A lysine near the end of a helix marked this site on the AMP-binding protein of Vallitalea sp. AN17-2, where the helix, a short strand and adjoining loops met a nanobody of 126 residues. Every structure and every effect on binding described here was a computed prediction, not a measurement.

Target sequence: MVNTIQDKLLEALKKYNSKTAAEYNEQKVTYEEIDNRSETIKNVLVAKEIPQKTPVGILLDNKVEMITAMIGILKAGGIFVPLDENYQNTRLQIMSECAELKYIITDKKSEERAEMILSQKEGIIIVAHNEDKQCDCEHISYDPKDP

Starting nanobody: QVQLVESGGGLVQAGGSLRLSCAASGNIYIMLDMGWYRQTPGSQRELVATIDLLTTRRAGNTNYVDSVKGRFTISGDNAKNTVYLQMSSLKPEDTAVYYCNLVVALPSSPREYNYWGQGTQVTVSS

The predicted pose of the binder on its target:
């Protein structure tokens, strides 16, 4: 479908790729960065050989990461299933069972919760490992000669 | 920019144990695979163990070279962006420089990037 929501989102990303698309916790994300990150998610799902229209859960509280995951899942031909973090775990587990989820995209802090919702450890995809724009934790810097 | 720092190497008697650590830092979007390799002088770098970071399943997501199966265990700690190699029943033949390898995607590009650590020496004496 040429006029699908997917096509319109992808068109907007290409049109605005250098402009700031979202701002969260003093971090700015350009449309180009969202396009690149969503392409990464697509590539991961394609490498897993996910069938077309496979449901993929999203357990993220960062709206930028949620939109990025939605676009990545759409690019891969999947169906995104938002798992609202404010729902109780039992409700999310029922949603996962009804959708027959095999994959959930989440972050480091929600990994354990995603495993519970999926009722397995397989299929948990962790995104957004980047933590700081400025490394206030100077102790993480790489230098083998650092005293 | 992504950096890997290995630690935990050293001198150990045959039959002893060491635990190597590899801590990743920098602007990473997704961590895909991590592995440990080793190299002796005059030889090519040899795969030791790999872990598929896209899955959390303990058994099906790791692979080992035959010479270390049952003695070495690779594991990860996503909260610390760190991967470990637990080495037990060490033999003099395990003496080498051990290198960590990480495959990632960065926020700025959908390409896969390989990063290597500087290496940590493991020496197993008779």
């Amino acid at each position: 479908m040429v006029n699908t929501i997917q096509d319109k989102l992808l068109e907007a990303l290409k049109k605005y790729n250098s402009k700031t698309a979202a701002e969260y916790n003093e971090q700015k994300v350009t449309y180009e960065e969202i396009d690149n990150r969503s392409e990464t998610i697509k590539n991961v799902l394609v490498a897993k050989e996910i069938p077309q229209k496979t449901p993929v859960g999203i357990l993220l509280d960062n709206k930028v990461e949620m939109i990025t995951a939605m676009i990545g899942i759409l690019k891969a031909g999947g169906i995104f299933v938002p798992l609202d973090e404010n729902y109780q775990n039992t409700r999310l587990q029922i949603m996962s069972e009804c959708a027959e989820l095999k994959y959930i995209i989440t972050d480091k802090k929600s990994e354990e919760r995603a495993e519970m919702i999926l009722s397995q450890k397989e299929g948990i995809i962790i995104v957004a490992h980047n933590e700081d724009k400025q490394c206030d934790c100077e102790h993480i810097s790489y230098d083998p000669k650092d005293p | 920019q992504v950096q890997l720092v290995e630690s935990g190497g050293g001198l150990v008697q045959a039959g002893g144990s060491l635990r190597l650590s590899c801590a990743a830092s920098g602007n990473i979007y997704i961590m895909l695979d991590m592995g440990w390799y080793r190299q002796t002088p005059g030889s090519q770098r040899e795969l030791v163990a790999t872990i598929d970071l896209l899955t959390t399943r303990r058994a099906g997501n790791t692979n080992y070279v035959d010479s270390v199966k049952g003695r070495f265990t690779i594991s990860g700690d996503n909260a610390k962006n760190t991967v470990y190699l637990q080495m037990s029943s060490l033999k003099p033949e395990d003496t080498a420089v051990y290198y960590c390898n990480l495959v990632v995607a960065l926020p700025s590009s959908p390409r896969e990037y390989n990063y290597w650590g500087q290496g940590t020496q493991v020496t197993v004496s008779s």

Residues were numbered sequentially along each chain, without an antibody scheme. The lysine, target K48, formed a salt bridge with D52 in the binder's CDR2. CDR1 lay across the helix and the target's V127 to N130 loop, while CDR3 met the helix around N36. Each variant was made from the incumbent, the best design up to that point.

## Variant 1: L54K, P110V

Relative to the incumbent, L54K with P110V sharply lowered predicted affinity. Binder L54 had rested against target V44 and K48, and P110 in CDR3 against N36 and E39; the variant could not be placed reliably. A lysine beside K48 may have been repelled, and valine may have loosened the loop, but the effects were not separated.

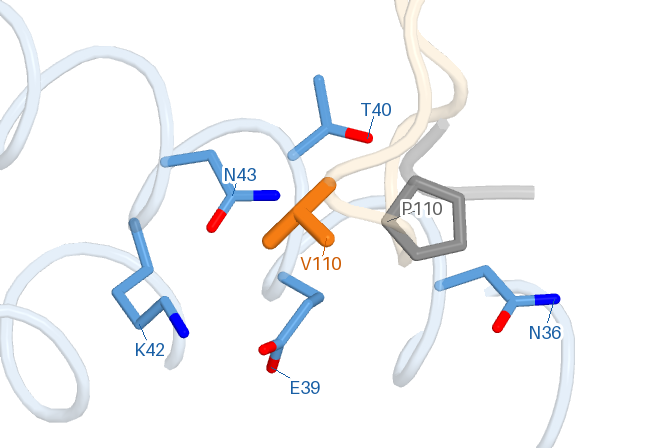
P110V overlaid on the earlier pose near target N36 and E39, with the old side chain gray, the new one orange and target residues blue. Only one of the repeated predictions is pictured each time, with dashes for its possible hydrogen bonds; the description keeps to bonds found in a majority of the models.

## Variant 2: Y29Q, R57K, P110Q

The binder bearing Y29Q, R57K and P110Q was predicted to hold the target far less well, with no dependable binding mode. In CDR1, Y29 had covered target R37, T40, I41, V127 and A128 and hydrogen-bonded to E65, while R57 in CDR2 had paired with target E122. Glutamine lacked tyrosine's broad ring, one possible cause among several.

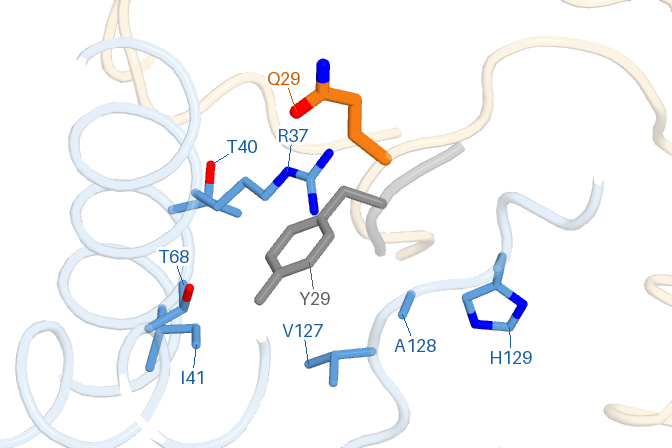
Y29Q overlaid on the earlier pose among target R37, T40, I41 and V127.

## Variant 3: S109D

S109D appeared, in the prediction, to hurt binding severely. This CDR3 serine had only grazed target N36 and T40, so lost contacts hardly explained why the complex became uncertain. Perhaps a carboxylate was unwelcome near a helix already carrying E33 and E39.

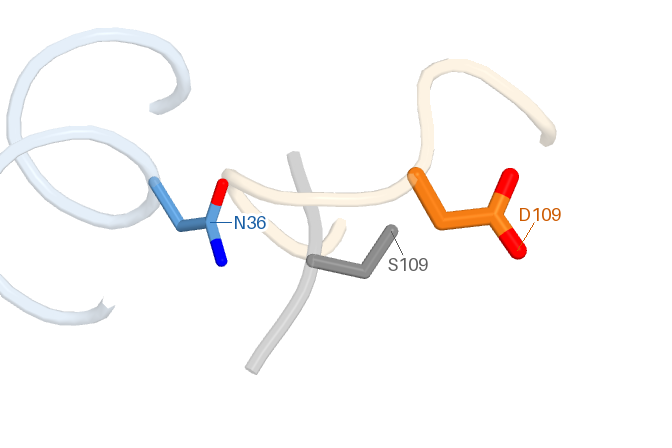
S109D overlaid on the earlier pose beside target N36.

## Variant 4: Y29L, P107F, P110F

Y29L, P107F and P110F left the binder with a much weaker expected grip and no trustworthy placement. Leucine kept position 29 hydrophobic but could not reproduce the ring or its hydroxyl. The phenylalanines replaced compact CDR3 prolines lying against target R37, N36 and E39, and may have crowded the helix.

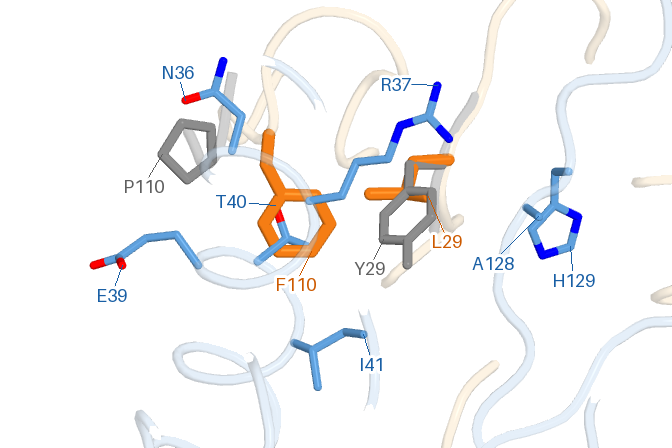
Y29L and P110F overlaid on the earlier pose near target N36, R37, E39 and T40.

## Variant 5: R57K

R57K alone kept predicted affinity near the incumbent's and was not adopted. The arginine's salt bridge to target E122 gave way to a glancing lysine contact. That bridge therefore seemed dispensable, and this mutation was unlikely to explain variant 2 by itself.

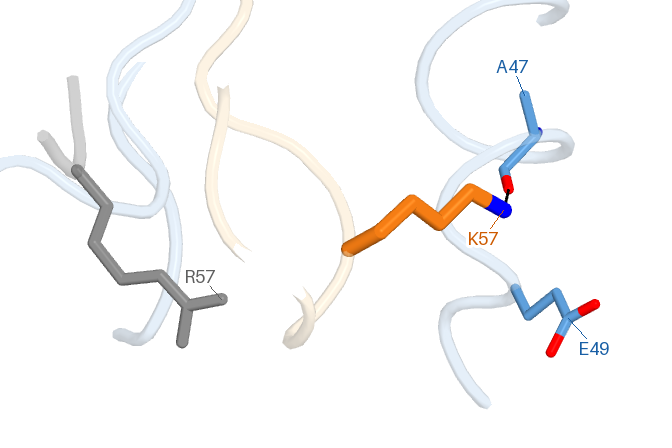
R57K, with the old binder overlaid on the new pose, near target A47 and E49.

## Variant 6: Y29D

The binder carrying Y29D was computed to bind far more poorly than the incumbent, and its position became unresolved. This isolated mutation showed the importance of the tyrosine. Aspartate presumably could not cover target T40, I41 and V127, and it would bring negative charge toward E65.

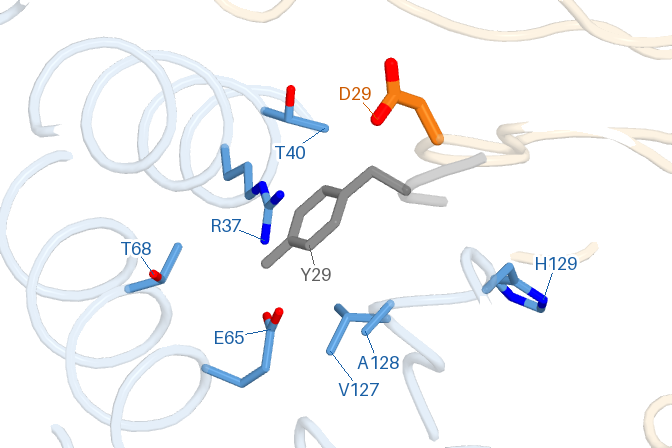
Y29D overlaid on the earlier pose near target R37, T40, E65 and V127.

## Variant 7: Y29H, R57E

Y29H with R57E looked highly damaging to predicted binding, and no reliable complex emerged. Histidine offered a smaller, more polar ring to the tyrosine's site, while glutamate put like charge where the binder had paired with target E122. Either could have been responsible.

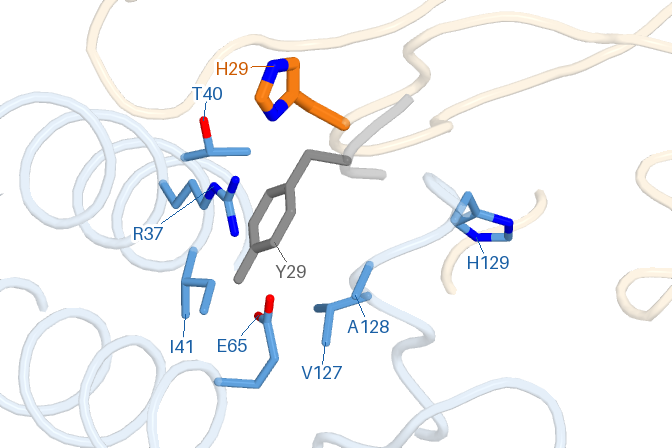
Y29H overlaid on the earlier pose among target R37, I41, E65 and V127.

## Variant 8: I30M

I30M left the binder holding the target more tightly in the model, and became the incumbent. In CDR1, isoleucine had contacted target T40 and V127; methionine kept T40 and reached V44 and I125 in place of V127. Its longer, unbranched chain apparently fitted the hydrophobic surface between helix and strand better.

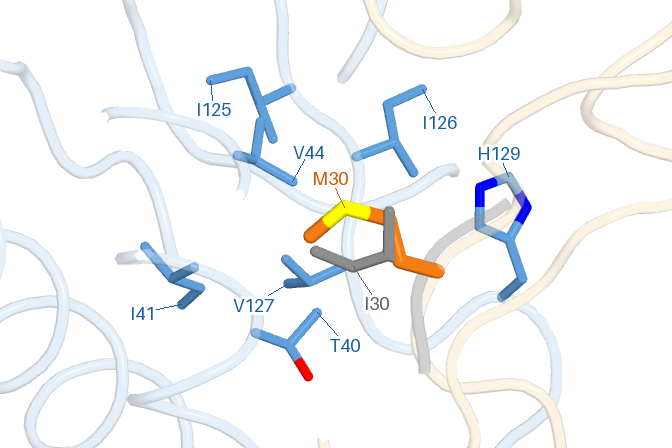
I30M amid target T40, V44, I125 and V127.

## Variant 9: M30L, P107M, S108Q

Against the new baseline, M30L, P107M and S108Q greatly reduced predicted affinity and left the docking uncertain. Leucine may have lacked methionine's reach toward target V44 and I125. In CDR3, P107 had been only lightly engaged and S108 had bonded to target N36 through its backbone, so larger residues might have disturbed the loop's shape.

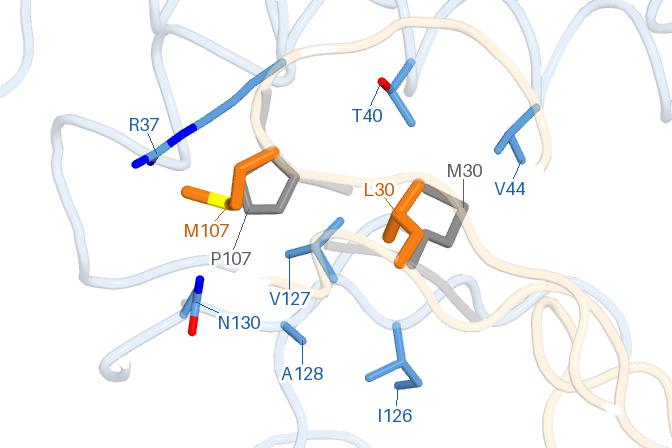
M30L and P107M with target R37, T40, V44 and V127.

## Variant 10: Y29S, L54I, P110R

The binder with Y29S, L54I and P110R was expected to adhere far less well, and no credible arrangement was found. Serine removed the ring from target R37, T40 and I41, isoleucine altered the branching beside V44, and arginine replaced the proline at N36 and E39. The ring's loss was a plausible but unisolated cause.

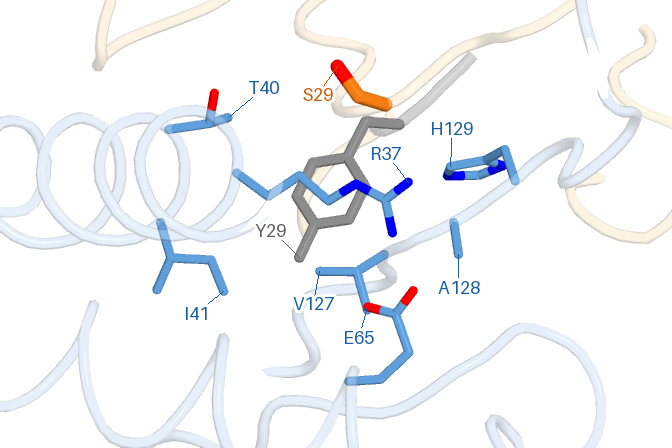
Y29S overlaid on the earlier pose near target R37, T40, I41 and V127.

## Variant 11: L54V, T55M, R57K

L54V, T55M and R57K together appeared to help predicted binding, and all were carried forward. In CDR2, V54 added target K48 and I125 to the existing V44 contact. M55 lay against K48, Y103 and I125, where threonine had made only faint contacts, and K57 left E122 for a salt bridge with E115.

Binder D52 regained its bridge to K48, though M30 lost I125 and binder R58, now against E122, came near K48's like charge. Fuller hydrophobic packing plausibly helped, but no single mutation could be credited.

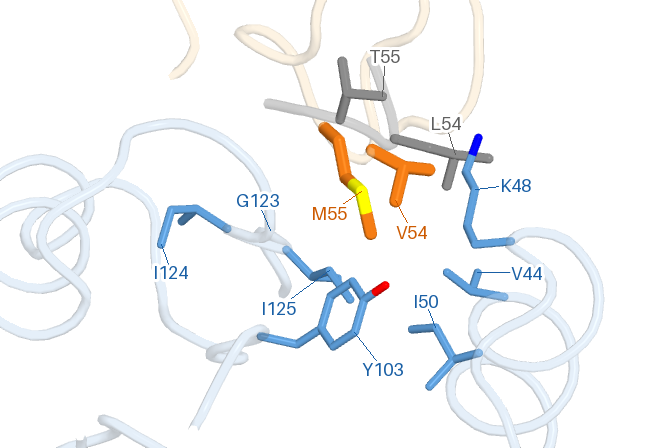
T55M and L54V beside target V44, K48, Y103 and I125.

## Variant 12: I28E, L32Y, D52Y

I28E, L32Y and D52Y left the modelled binder far weaker and without a settled position. In CDR1, I28 had merely brushed the target loop around H129, and L32 had brushed V44. D52Y removed the carboxylate paired with target K48, the clearest chemical loss, although added charge or bulk in CDR1 may also have mattered.

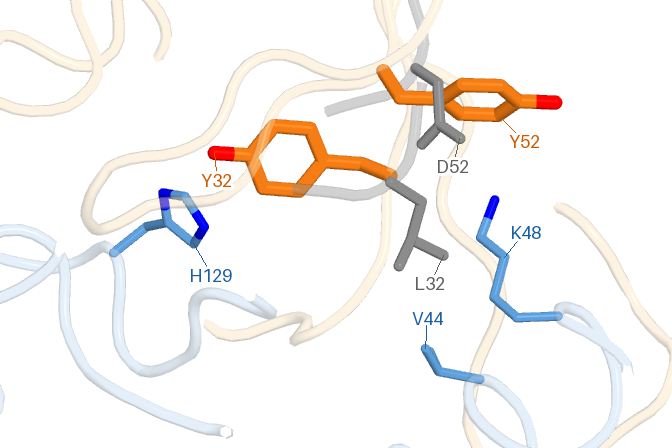
D52Y and L32Y overlaid on the earlier pose near target V44, K48 and H129.

## Variant 13: I28L, S108T, P110V

Compared with the incumbent, I28L, S108T and P110V cut predicted affinity steeply, and the complex was poorly defined. Binder I28 had contributed little direct contact. The CDR3 mutations put β-branched residues where the binder met target N36 and E39, possibly straining the backbone that hydrogen-bonded to N36.

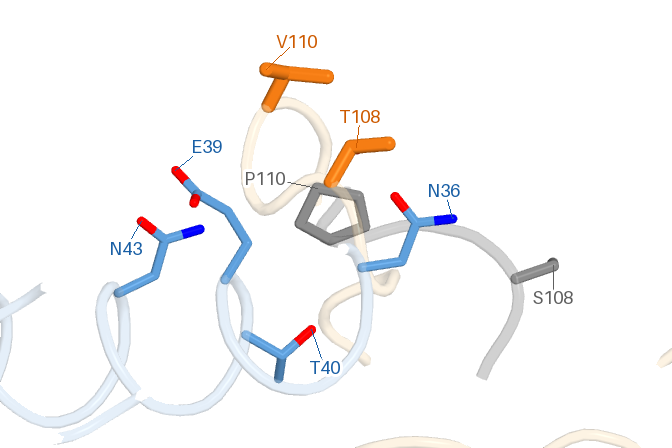
P110V and S108T overlaid on the earlier pose by target N36, E39 and T40.

## Variant 14: Y29S

The binder bearing only Y29S was predicted to bind much worse, with no convincing placement. Serine could in principle have kept the backbone hydrogen bond to target A128, but not the ring's coverage of R37, T40, I41 and V127. As with aspartate, the missing side-chain surface seemed the likely cause.

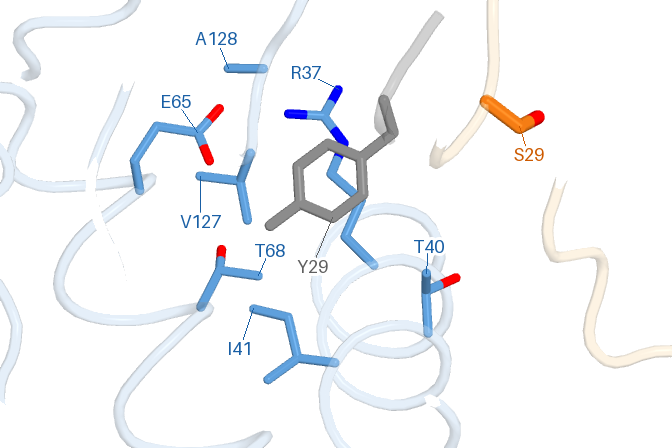
Y29S overlaid on the earlier pose among target R37, T40, I41 and A128.

## Variant 15: K57Y, P110Y

K57Y with P110Y seemed very harmful to computed binding. Y57 lost the salt bridge to target E115 and only skimmed K121 and E122, while Y110 kept E39 but lost N36. Binder R58 also left E122, and P107 left R37, suggesting that the tyrosines unsettled their neighbours in both loops.

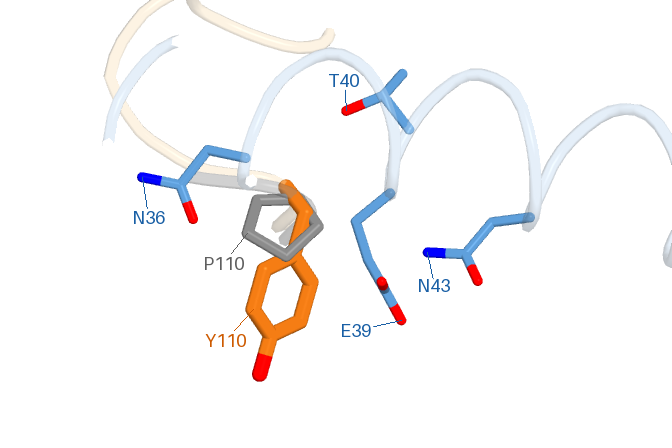
P110Y beside target N36, E39, T40 and N43.

## Variant 16: M30I, M55T, K57R

The reversions M30I, M55T and K57R left the binder less tightly bound in the prediction. I30 lost target V44, T55 exchanged K48, Y103 and I125 for G123 and I124, and R57 gave up E115. Restored contacts from binder I28 to H129 and Y29 to E65 did not compensate, consistent with a preference for the methionines' reach.

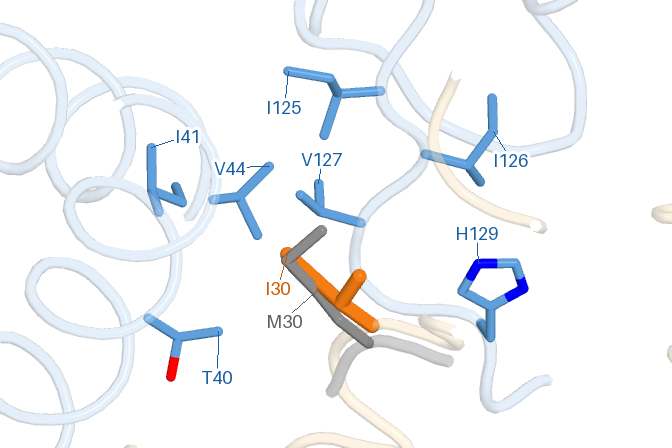
M30I near target T40, V44, I125 and V127.

## Variant 17: K57R, R58K

K57R with R58K held predicted affinity at about baseline, and the incumbent stayed. R57 preserved the salt bridge to target E115, though close to the like charge of K121. K58 still lay against E122 and no longer approached K48. Either basic residue apparently served at these CDR2 positions.

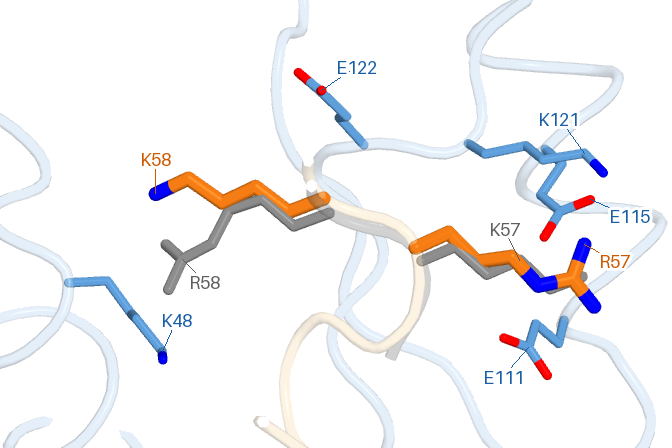
K57R and R58K among target K48, E115, K121 and E122.

## Variant 18: T56P, P107G

The binder bearing T56P and P107G was predicted to bind better than the incumbent, and replaced it. In CDR2, P56 traded threonine's hydrogen bond to target E111 for nonpolar contact with I126, while G107 in CDR3 retained only slight contact with R37. Binder R58 exchanged its unfavourable approach to K48's charge for a hydrogen bond to that residue's backbone, and V54 lost V44 and I125. Proline may have steadied CDR2, but neither mutation was tested alone.

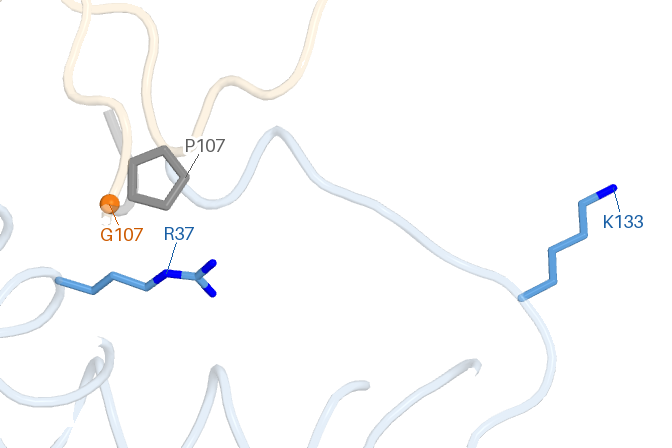
P107G with target R37 and K133.

## The resulting nanobody

Variant 18 was the best overall, carrying I30M, L54V, T55M, T56P, R57K and P107G. It had a confidently modelled interface and was predicted to bind far better than the starting design.

Final sequence: QVQLVESGGGLVQAGGSLRLSCAASGNIYMMLDMGWYRQTPGSQRELVATIDLVMPKRAGNTNYVDSVKGRFTISGDNAKNTVYLQMSSLKPEDTAVYYCNLVVALGSSPREYNYWGQGTQVTVSS

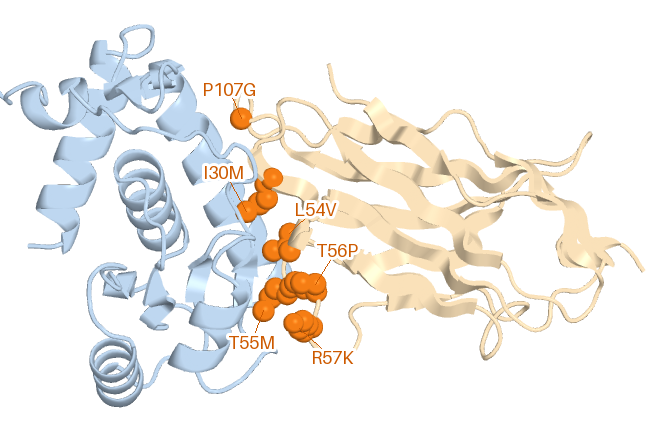
The final complex, with the target pale blue, the binder pale orange and side chains that differ from the start as orange spheres.

## What the target asked of a binder

The predictions favored tyrosine at binder position 29, against target R37, T40 and A128, with CDR1 backbone bonds to the A128 to N130 loop. Every variant replacing it fared far worse, although only aspartate and serine were tried alone. Beside it, they favored methionine at 30, reaching target V44.

In CDR2, the favored arrangement surrounded target K48 with the D52 carboxylate, a compact V54 and a long, nonpolar M55 extending to Y103 and I125. P56 covered I126, and a basic residue at 57 met E115 and, in the final model, E111. The evidence for these came largely from combined mutations.

In CDR3, the predictions favored small residues along the helix: G107, S108, S109 and P110. They argued against aspartate at 109 and, less directly, against enlarging 107 or 108, replacing P110, or giving up the charges at 52 and 57.